# Side-chain edits in a minibinder against a streptococcal bacteriocin immunity protein

The starting design was a 93-residue, three-helix minibinder that sat against a largely helical surface of its target, a bacteriocin immunity protein from Streptococcus. All structures were computed, so every effect on binding is a prediction rather than a measurement.

Target sequence: MPKFNKENILVEVYNLILDSETTDIERQELVIFKDEVEKGLDFDNALMKLADHLRLIGLDNVSKHRTMSKKVNEFYMKINSVGQFKKNFGIYFPPMF

Starting design: SLSKYAIKLIKGYKKAAKIIFEAFALALPEFQNLDEKEHKKAAKKVKKKLEKLRDEVLDIIKEIENNPDPKYAKDLENARDLAKQLKDFINIL

A model of the two together, with the target as the first chain:
């Protein structure tokens, strides 16, 4: 069973998309996720892809001394258990914090 | 029941998540006050942790490939996936 409530996650994503602190690259990935879920693609798979993409953005920001928006960082930390564990082992990795 | 490789790979994914969590802290506005040299040193430490973990996963891949058994096919797939993700993370940093 998915750990995350689809409706609650979509509300968070909509708020992040509208937030002025969200970077353009972060917003683009959030919009892609929103569009995929609204088109009827599997929520867990879409969330796993979003987590994977936000992870790469975060690493690129570290490499280039760029700031990731605080709210998107916090959102990623919440969902970071969805990725490879759900796909490969059928379990969610608990949030690090 | 999980194979011996699946157990190691679960631990590997958990280690990767912890290392990425450390990296994400460096991107927060609070940590952008660090001197640029100190920030690069911290990012390099994260990169070295990822390189060590990738090498461990590559050893798992070698072991499975040297003693192929259909019961480990999923483990090999997962190990190759983790190694690829680690390589991508390392290349970004």
């Amino acid at each position: 069973m998915p750990k995350f409530n689809k409706e609650n996650i979509l509300v968070e994503v909509y708020n992040l998309i509208l937030d002025s602190e969200t970077t353009d690259i972060e917003r683009q990935e959030l919009v892609i996720f929103k569009d995929e879920v609204e088109k009827g693609l599997d929520f867990d798979n879409a969330l796993m892809k979003l987590a994977d993409h936000l992870r790469l953005i975060g690493l690129d920001n570290v490499s280039k001394h760029r700031t990731m928006s605080k709210k998107v960082n916090e959102f990623y930390m919440k969902i970071n258990s969805v990725g490879q564990f759900k796909k490969n082992f059928g379990i969610y990795f608990p949030p690090m914090f | 029941s999980l194979s011996k490789y699946a157990i190691k790979l679960i631990k590997g994914y958990k280690k990767a998540a912890k290392i990425i969590f450390e990296a994400f802290a460096l991107a927060l506005p609070e940590f952008q006050n660090l001197d640029e040299k100190e920030h690069k040193k911290a990012a390099k430490k994260v990169k070295k942790k990822l390189e060590k973990l990738r090498d461990e996963v590559l050893d798992i891949i070698k072991e499975i490939e040297n003693n192929p058994d259909p019961k480990y096919a999923k483990d090999l797939e997962n190990a190759r996936d983790l190694a690829k993700q680690l390589k991508d993370f390392i290349n970004i940093l």

Binder helix 1 ran along the site, placing Tyr13 against target Phe85 and Phe89, Ile20 against target Arg55 and Leu59, and Phe24 among target Gly58, Met68, Tyr76 and Met77. From helix 2, binder His39 hydrogen-bonded to target His65, while the end of helix 3 covered the target's stretch from Arg55 to Ser63. Each mutant was made from, and compared with, the best design so far, called the template.

## Phe21 to Lys

There was reason to expect that changing Phe21 to Lys made binding much stronger. On helix 1, the phenylalanine had touched target Met77 and the terminal Met96 and Phe97, whereas the lysine kept only Met77. Lysine can lay its methylene groups against methionine while leaving its charge in water, which may suit a partly exposed position, although the contacts alone did not explain so large a gain. This mutant became the template.

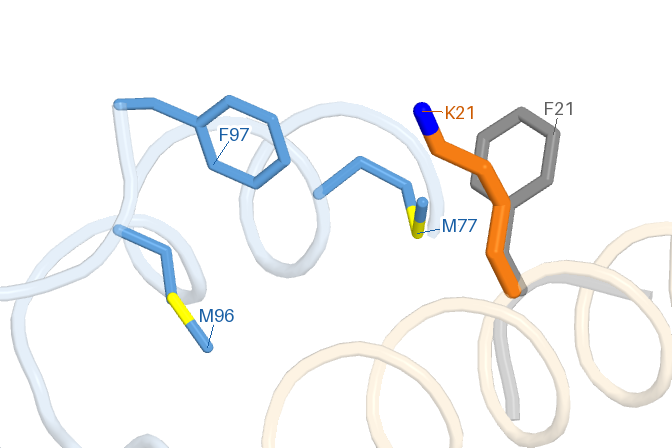
Phe21 to Lys, with the old side chain in gray, the new one in orange, and target Met77, Met96 and Phe97 in blue. Only one of the repeated predictions is pictured each time, with dashes for its possible hydrogen bonds; a bond that most other predictions lack is treated as absent in the text.

## Ala16 to Arg

The Ala16 to Arg mutant was predicted to bind far less strongly than the template. The helix 1 alanine had only grazed target Phe85, and the mutant could not be placed reliably on the target. A long, charged side chain may have disturbed the binder's own packing.

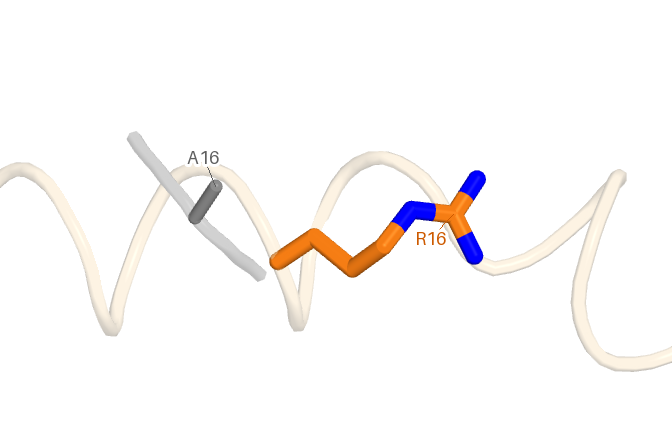
Ala16 to Arg, with the mutant laid onto the template's pose and no target residue near enough to draw.

## Phe24 to Ser

With Phe24 changed to Ser, the binder's modelled grip was far worse. The ring had nestled among target Arg55, Gly58, Met68, Asn73, Tyr76 and Met77, and no dependable binding arrangement emerged without it. A small, polar serine would presumably leave this largely nonpolar pocket empty.

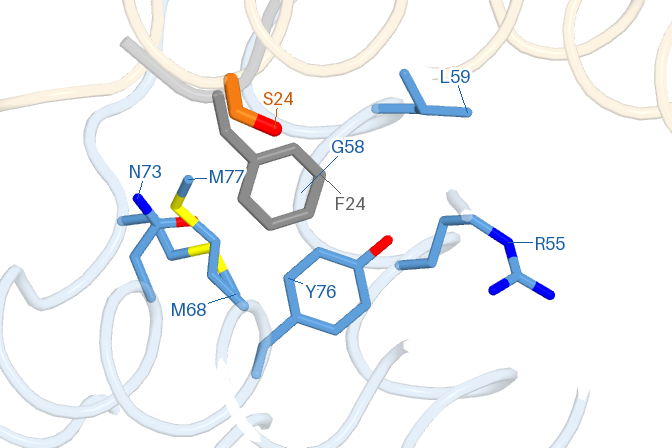
Phe24 to Ser among target Arg55, Gly58, Leu59, Met68, Asn73, Tyr76 and Met77.

## Tyr13 to Ile

With Ile in place of Tyr13, the binder was predicted to underperform the template. The tyrosine had rested on target Phe85, Lys86 and Phe89, while the isoleucine reached Phe85 and Phe93. Binder Ile10 also lost target Phe89, and binder Phe24 lost target Met77. A short, branched side chain probably fitted this aromatic patch less well than a flat ring.

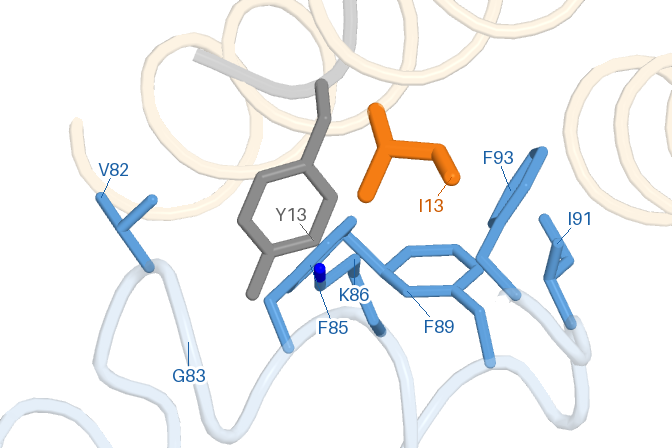
Tyr13 to Ile, with target residues including Phe85, Lys86, Phe89 and Phe93.

## Ala43 to Val

The Ala43 to Val edit was predicted to be affinity-enhancing. Both residues at this helix 2 position merely brushed target Val62, so the benefit was probably indirect, perhaps through the extra bulk adjusting how the helices sat. New hydrogen bonds joined binder Glu36 to target His65 and binder His39 to the backbone of target Val62. Binder Phe24 gained target Leu59 but lost its backbone hydrogen bond to Asn73, and binder Ile20 parted from target Tyr76. The edit was carried forward.

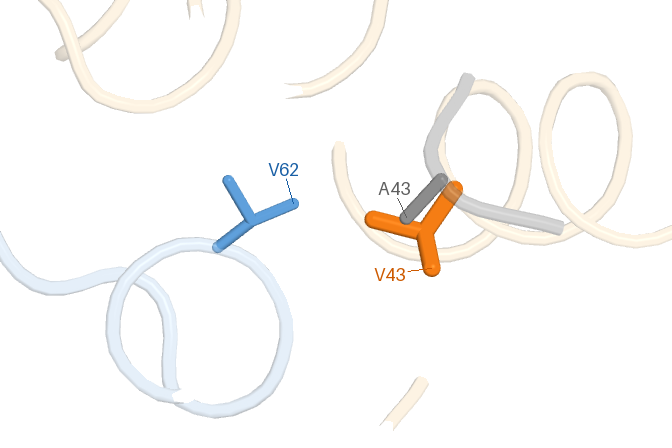
Ala43 to Val beside target Val62.

## Phe89 to Ile

Changing binder Phe89 to Ile was expected to weaken binding. From helix 3, the ring had spanned target Arg55, Leu56 and Leu59, of which isoleucine retained only Leu59. Binder Ile20 lost target Leu59 and binder Ile92 lost target Leu56 and Asp60, suggesting a local loosening that a new contact between binder Leu28 and target Lys70 did not offset.

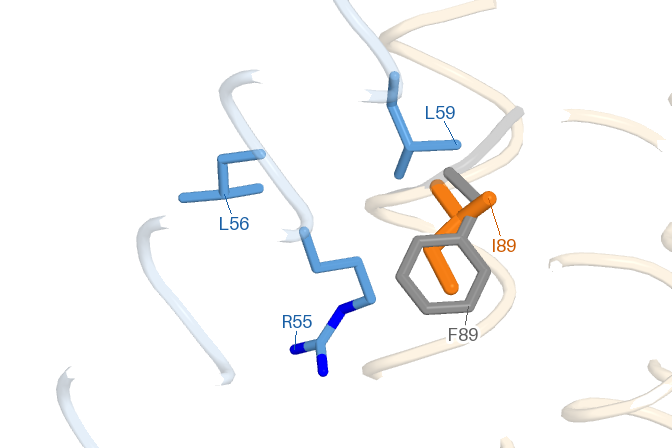
Binder Phe89 to Ile beside target Arg55, Leu56 and Leu59.

## Leu93 to Arg

When binding was computed for Leu93 to Arg, the mutant bound far less strongly than the template. The terminal leucine had lain against target Leu59, Val62 and Ser63, whereas arginine made only a backbone hydrogen bond to Ser63. Binder Ile20 lost target Leu59, and binder Phe89 and Ile92 lost target Leu56, although binder Leu28 gained target Lys70. A charged group seemed a poor cover for this aliphatic surface.

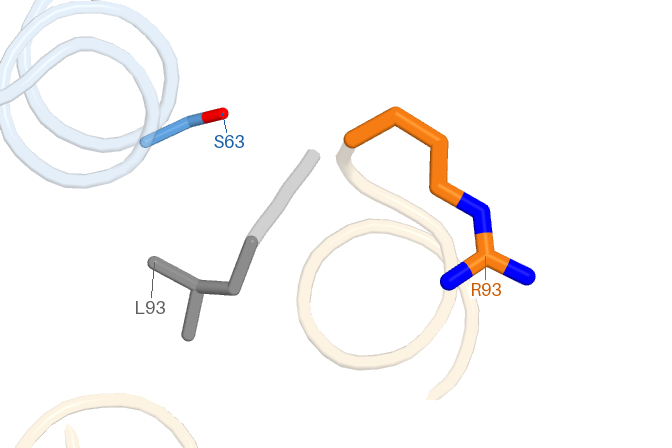
Leu93 to Arg near target Ser63, with the old binder laid onto the new pose.

## Leu9 to Tyr

With Leu9 changed to Tyr, the binder was predicted to grip the target about as well as before. The helix 1 leucine had touched target Phe89, but tyrosine found no lasting partner. Binder Tyr13, Lys14 and Asn78 also gave up contacts, with target Phe89, Phe85 and the Asn88 backbone respectively. Why these losses cost so little was unclear, and the template kept Leu9.

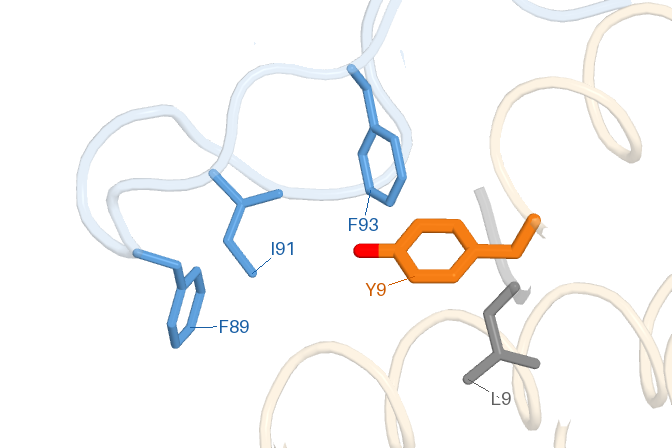
Leu9 to Tyr near target Phe89, Ile91 and Phe93.

## Ala23 to Trp

With Trp in place of Ala23, the binder fell far short of the template in predicted binding. The helix 1 alanine had lightly touched target Leu59 and Val62, and the mutant yielded no trustworthy complex. There was probably no room for an indole ring where the two proteins came so close.

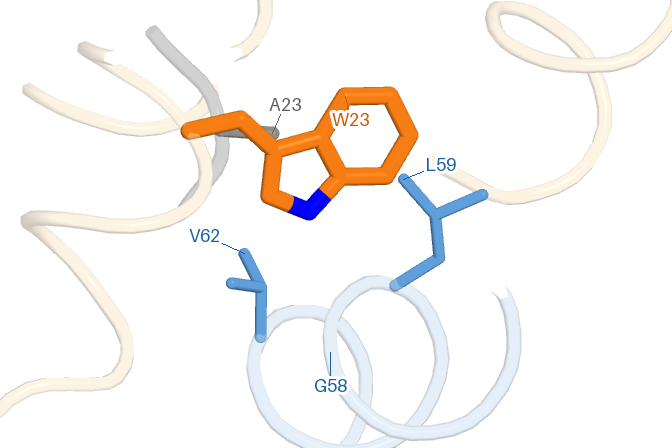
Ala23 to Trp beside target Gly58, Leu59 and Val62.

## Ala27 to Tyr

The Ala27 to Tyr edit was computed to be strongly affinity-lowering. At the end of helix 1, the alanine had contacted target Val62 and formed a backbone-to-backbone hydrogen bond with target Met68. The mutant's placement was uncertain. Such a bond requires the main chains to approach closely, which a bulky ring may have prevented.

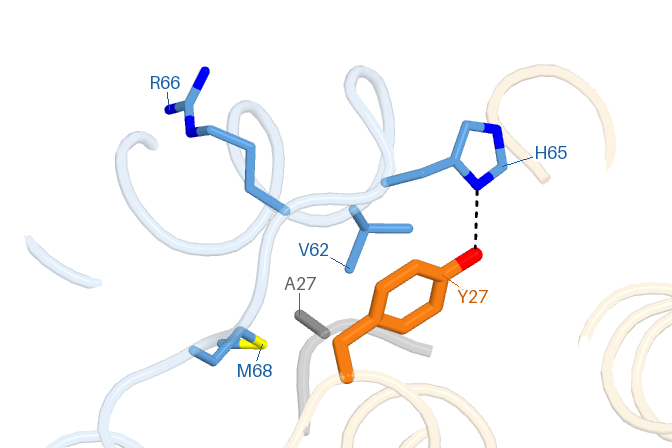
Ala27 to Tyr near target Val62, His65, Arg66 and Met68.

## Tyr13 to Leu

There was reason to expect weaker binding from Tyr13 to Leu. In this template, the tyrosine lay against target Gln84, Phe85, Asn88 and Phe89 and hydrogen-bonded to Asn88. Leucine lost that bond and the Phe85 contact, while binder Lys14 left target Phe85 and binder Asn78 stopped packing against target Asn88. As with isoleucine, hydrophobicity alone apparently could not replace tyrosine's reach and aromatic face.

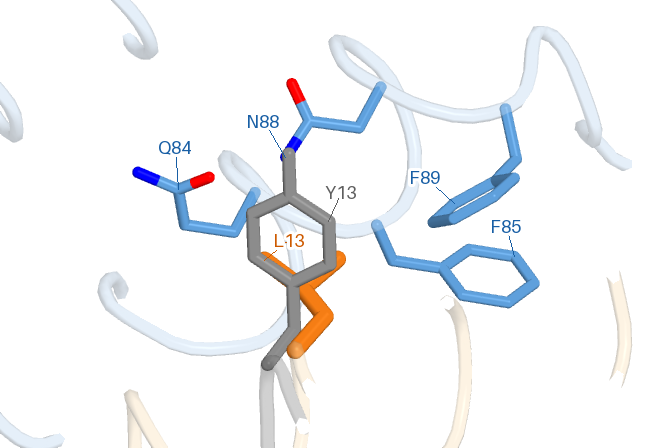
Tyr13 to Leu among target Gln84, Phe85, Asn88 and Phe89.

## Phe89 to Leu

The binder's Phe89 to Leu mutant was modelled as binding less strongly than the template. Leucine still met target Arg55 and Leu59 but no longer reached Leu56. It may have occupied the ring's space less effectively while allowing no compensating interaction.

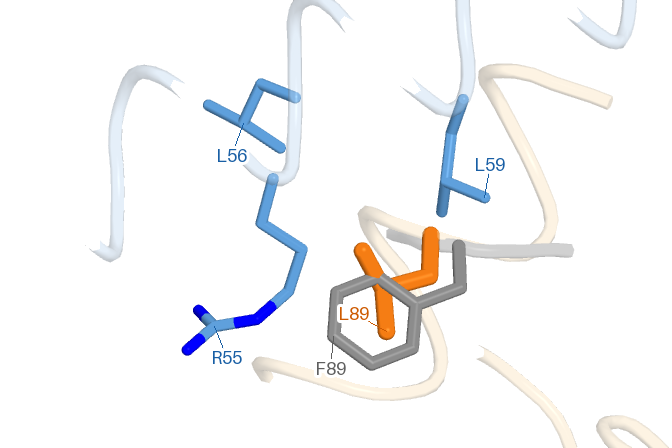
Binder Phe89 to Leu beside target Arg55, Leu56 and Leu59.

## Phe24 to Trp

With Phe24 changed to Trp, the predicted grip on the target was worse. The indole kept most of the pocket contacts, added target Leu54 and hydrogen-bonded to target Asn73, but lost Leu59. Binder Lys21 also separated from target Met77, and binder Leu93 from target Ser63. Together with the serine result, this suggested a pocket sized for phenylalanine, where a larger ring displaced its neighbours.

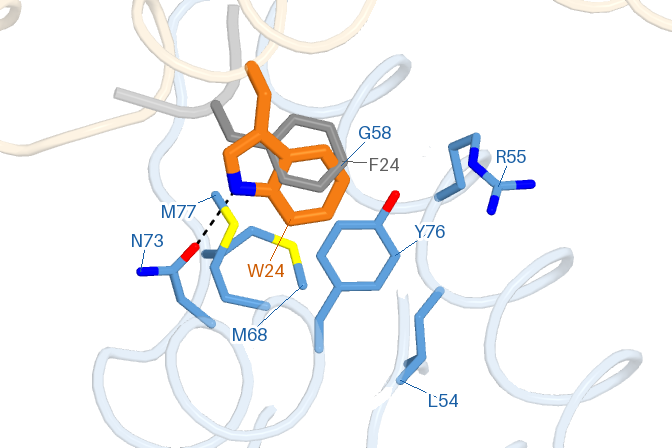
Phe24 to Trp among target Leu54, Arg55, Gly58, Met68, Asn73, Tyr76 and Met77.

## Phe89 to Ser

With Ser in place of its Phe89, the binder was predicted to outbind the template. Serine scarcely reached target Arg55, Leu56 and Leu59, which the ring had covered. However, binder Gln85 now leaned on target Arg55 and hydrogen-bonded to target Gln84, and binder Ile20 regained target Tyr76. A much smaller residue may have let these neighbours settle in a way that isoleucine and leucine did not. This mutant became the template.

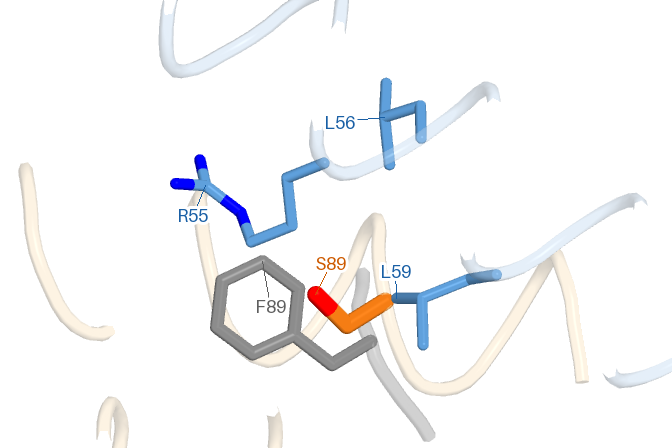
Binder Phe89 to Ser beside target Arg55, Leu56 and Leu59.

## Gln32 to Met

The Gln32 to Met edit was predicted to be affinity-preserving. In the loop after helix 1, glutamine had touched target Thr67, and methionine instead met His65 and Arg66 in the same target loop. One surface contact apparently replaced another of similar worth, and Gln32 was retained.

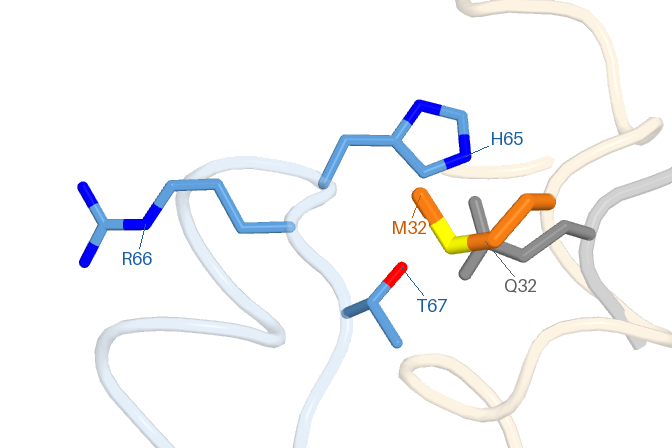
Gln32 to Met near target His65, Arg66 and Thr67.

## Leu2 to Met

Changing Leu2 to Met was expected to make binding neither stronger nor weaker. Neither side chain, near the binder's amino terminus, engaged the target consistently, so this conservative exchange probably had little to disturb. It was not carried forward.

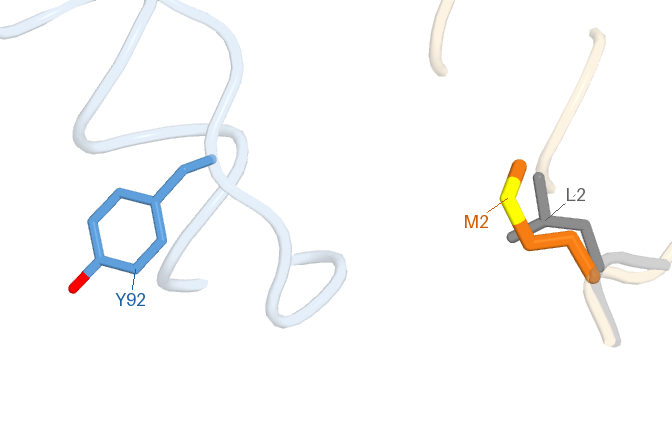
Leu2 to Met, shown with target Tyr92.

## Ile20 to Asn

Computed binding for the Ile20 to Asn mutant was weaker than for the template. The helix 1 isoleucine had fitted against target Arg55, Leu59 and Tyr76. Asparagine kept Arg55 and hydrogen-bonded to Tyr76 but lost Leu59, while binder Ser89 gained a hydrogen bond to target Arg55. The new bonds probably did not repay the lost nonpolar packing and the cost of removing an amide from water.

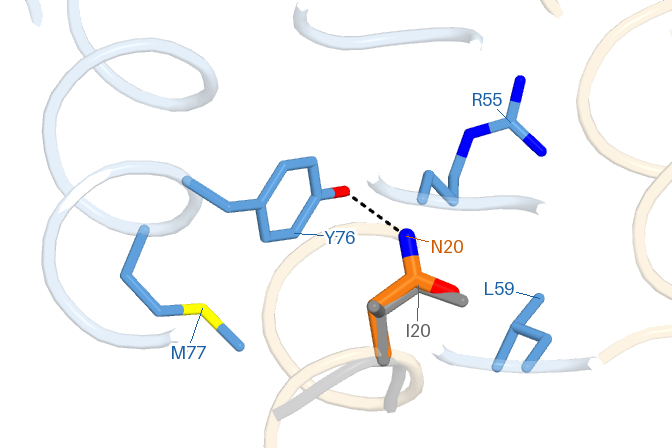
Ile20 to Asn among target Arg55, Leu59, Tyr76 and Met77.

## Glu30 to Lys

With Glu30 changed to Lys, the modelled grip was about the same. The loop glutamate had formed a salt bridge with target Lys70, whereas lysine made no persistent contact, and binder Ala27 lost target Val62. Salt bridges open to water often contribute little, which may explain the tolerance. The template kept Glu30.

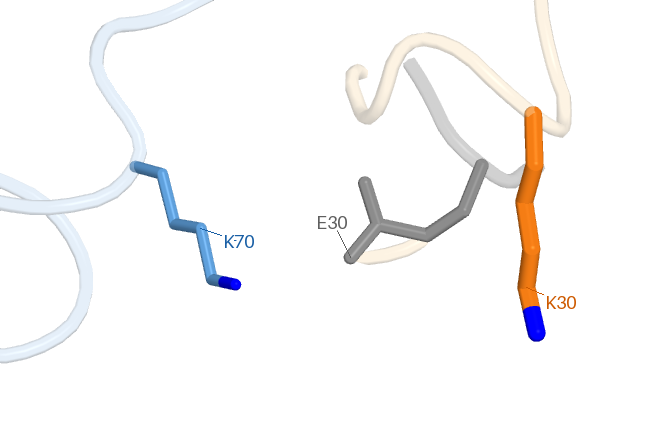
Glu30 to Lys near target Lys70.

## Ile92 to Val

With Val in place of Ile92, the binder was predicted to match the template. At the end of helix 3, valine preserved the packing against target Leu56, Leu59 and Asp60, although the backbone hydrogen bond to target Ser63 disappeared. The shorter branched side chain seemed sufficient, but the edit was not adopted.

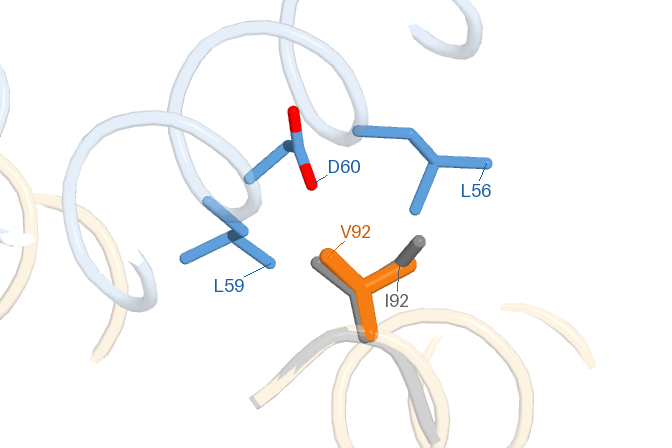
Ile92 to Val beside target Leu56, Leu59 and Asp60.

## The final design and the target's preferences

The best design combined the binder edits Phe21 to Lys, Ala43 to Val and Phe89 to Ser. It had a confidently modelled interface and was predicted to bind far better than the starting design.

Final sequence: SLSKYAIKLIKGYKKAAKIIKEAFALALPEFQNLDEKEHKKAVKKVKKKLEKLRDEVLDIIKEIENNPDPKYAKDLENARDLAKQLKDSINIL

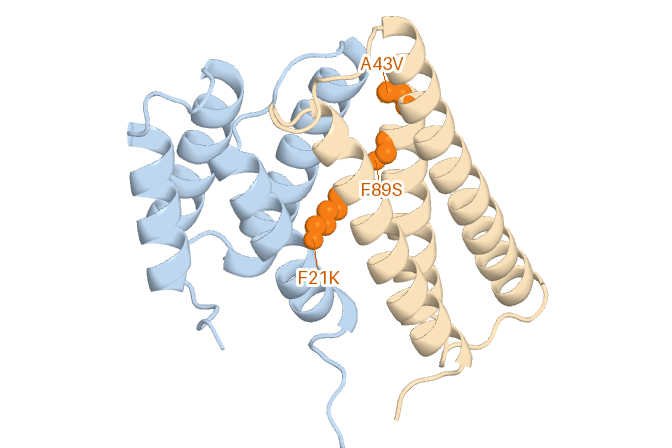
The whole final complex, with the target in pale blue, the binder in pale orange and the side chains that differ from the start as orange spheres.

The predictions favored an interface carried by binder helix 1 and the carboxyl terminus. The binder did best with phenylalanine at position 24, in the pocket lined by target Met68, Tyr76 and Met77, and tyrosine at 13, near target Asn88 and Phe89. Aliphatic side chains suited binder positions 20, 92 and 93, around target Leu59. In supporting roles on the binder, lysine was preferred to phenylalanine at 21, valine to alanine at 43, and serine to phenylalanine at 89, where isoleucine and leucine were both worse. Binder positions 2, 9, 30 and 32 each tolerated the one replacement tried.

The predictions disfavored bulky replacements for binder Ala16, Ala23 and Ala27, polar or charged residues in place of binder Ile20 and Leu93, aliphatic substitutes for binder Tyr13, and either shrinking or enlarging binder Phe24.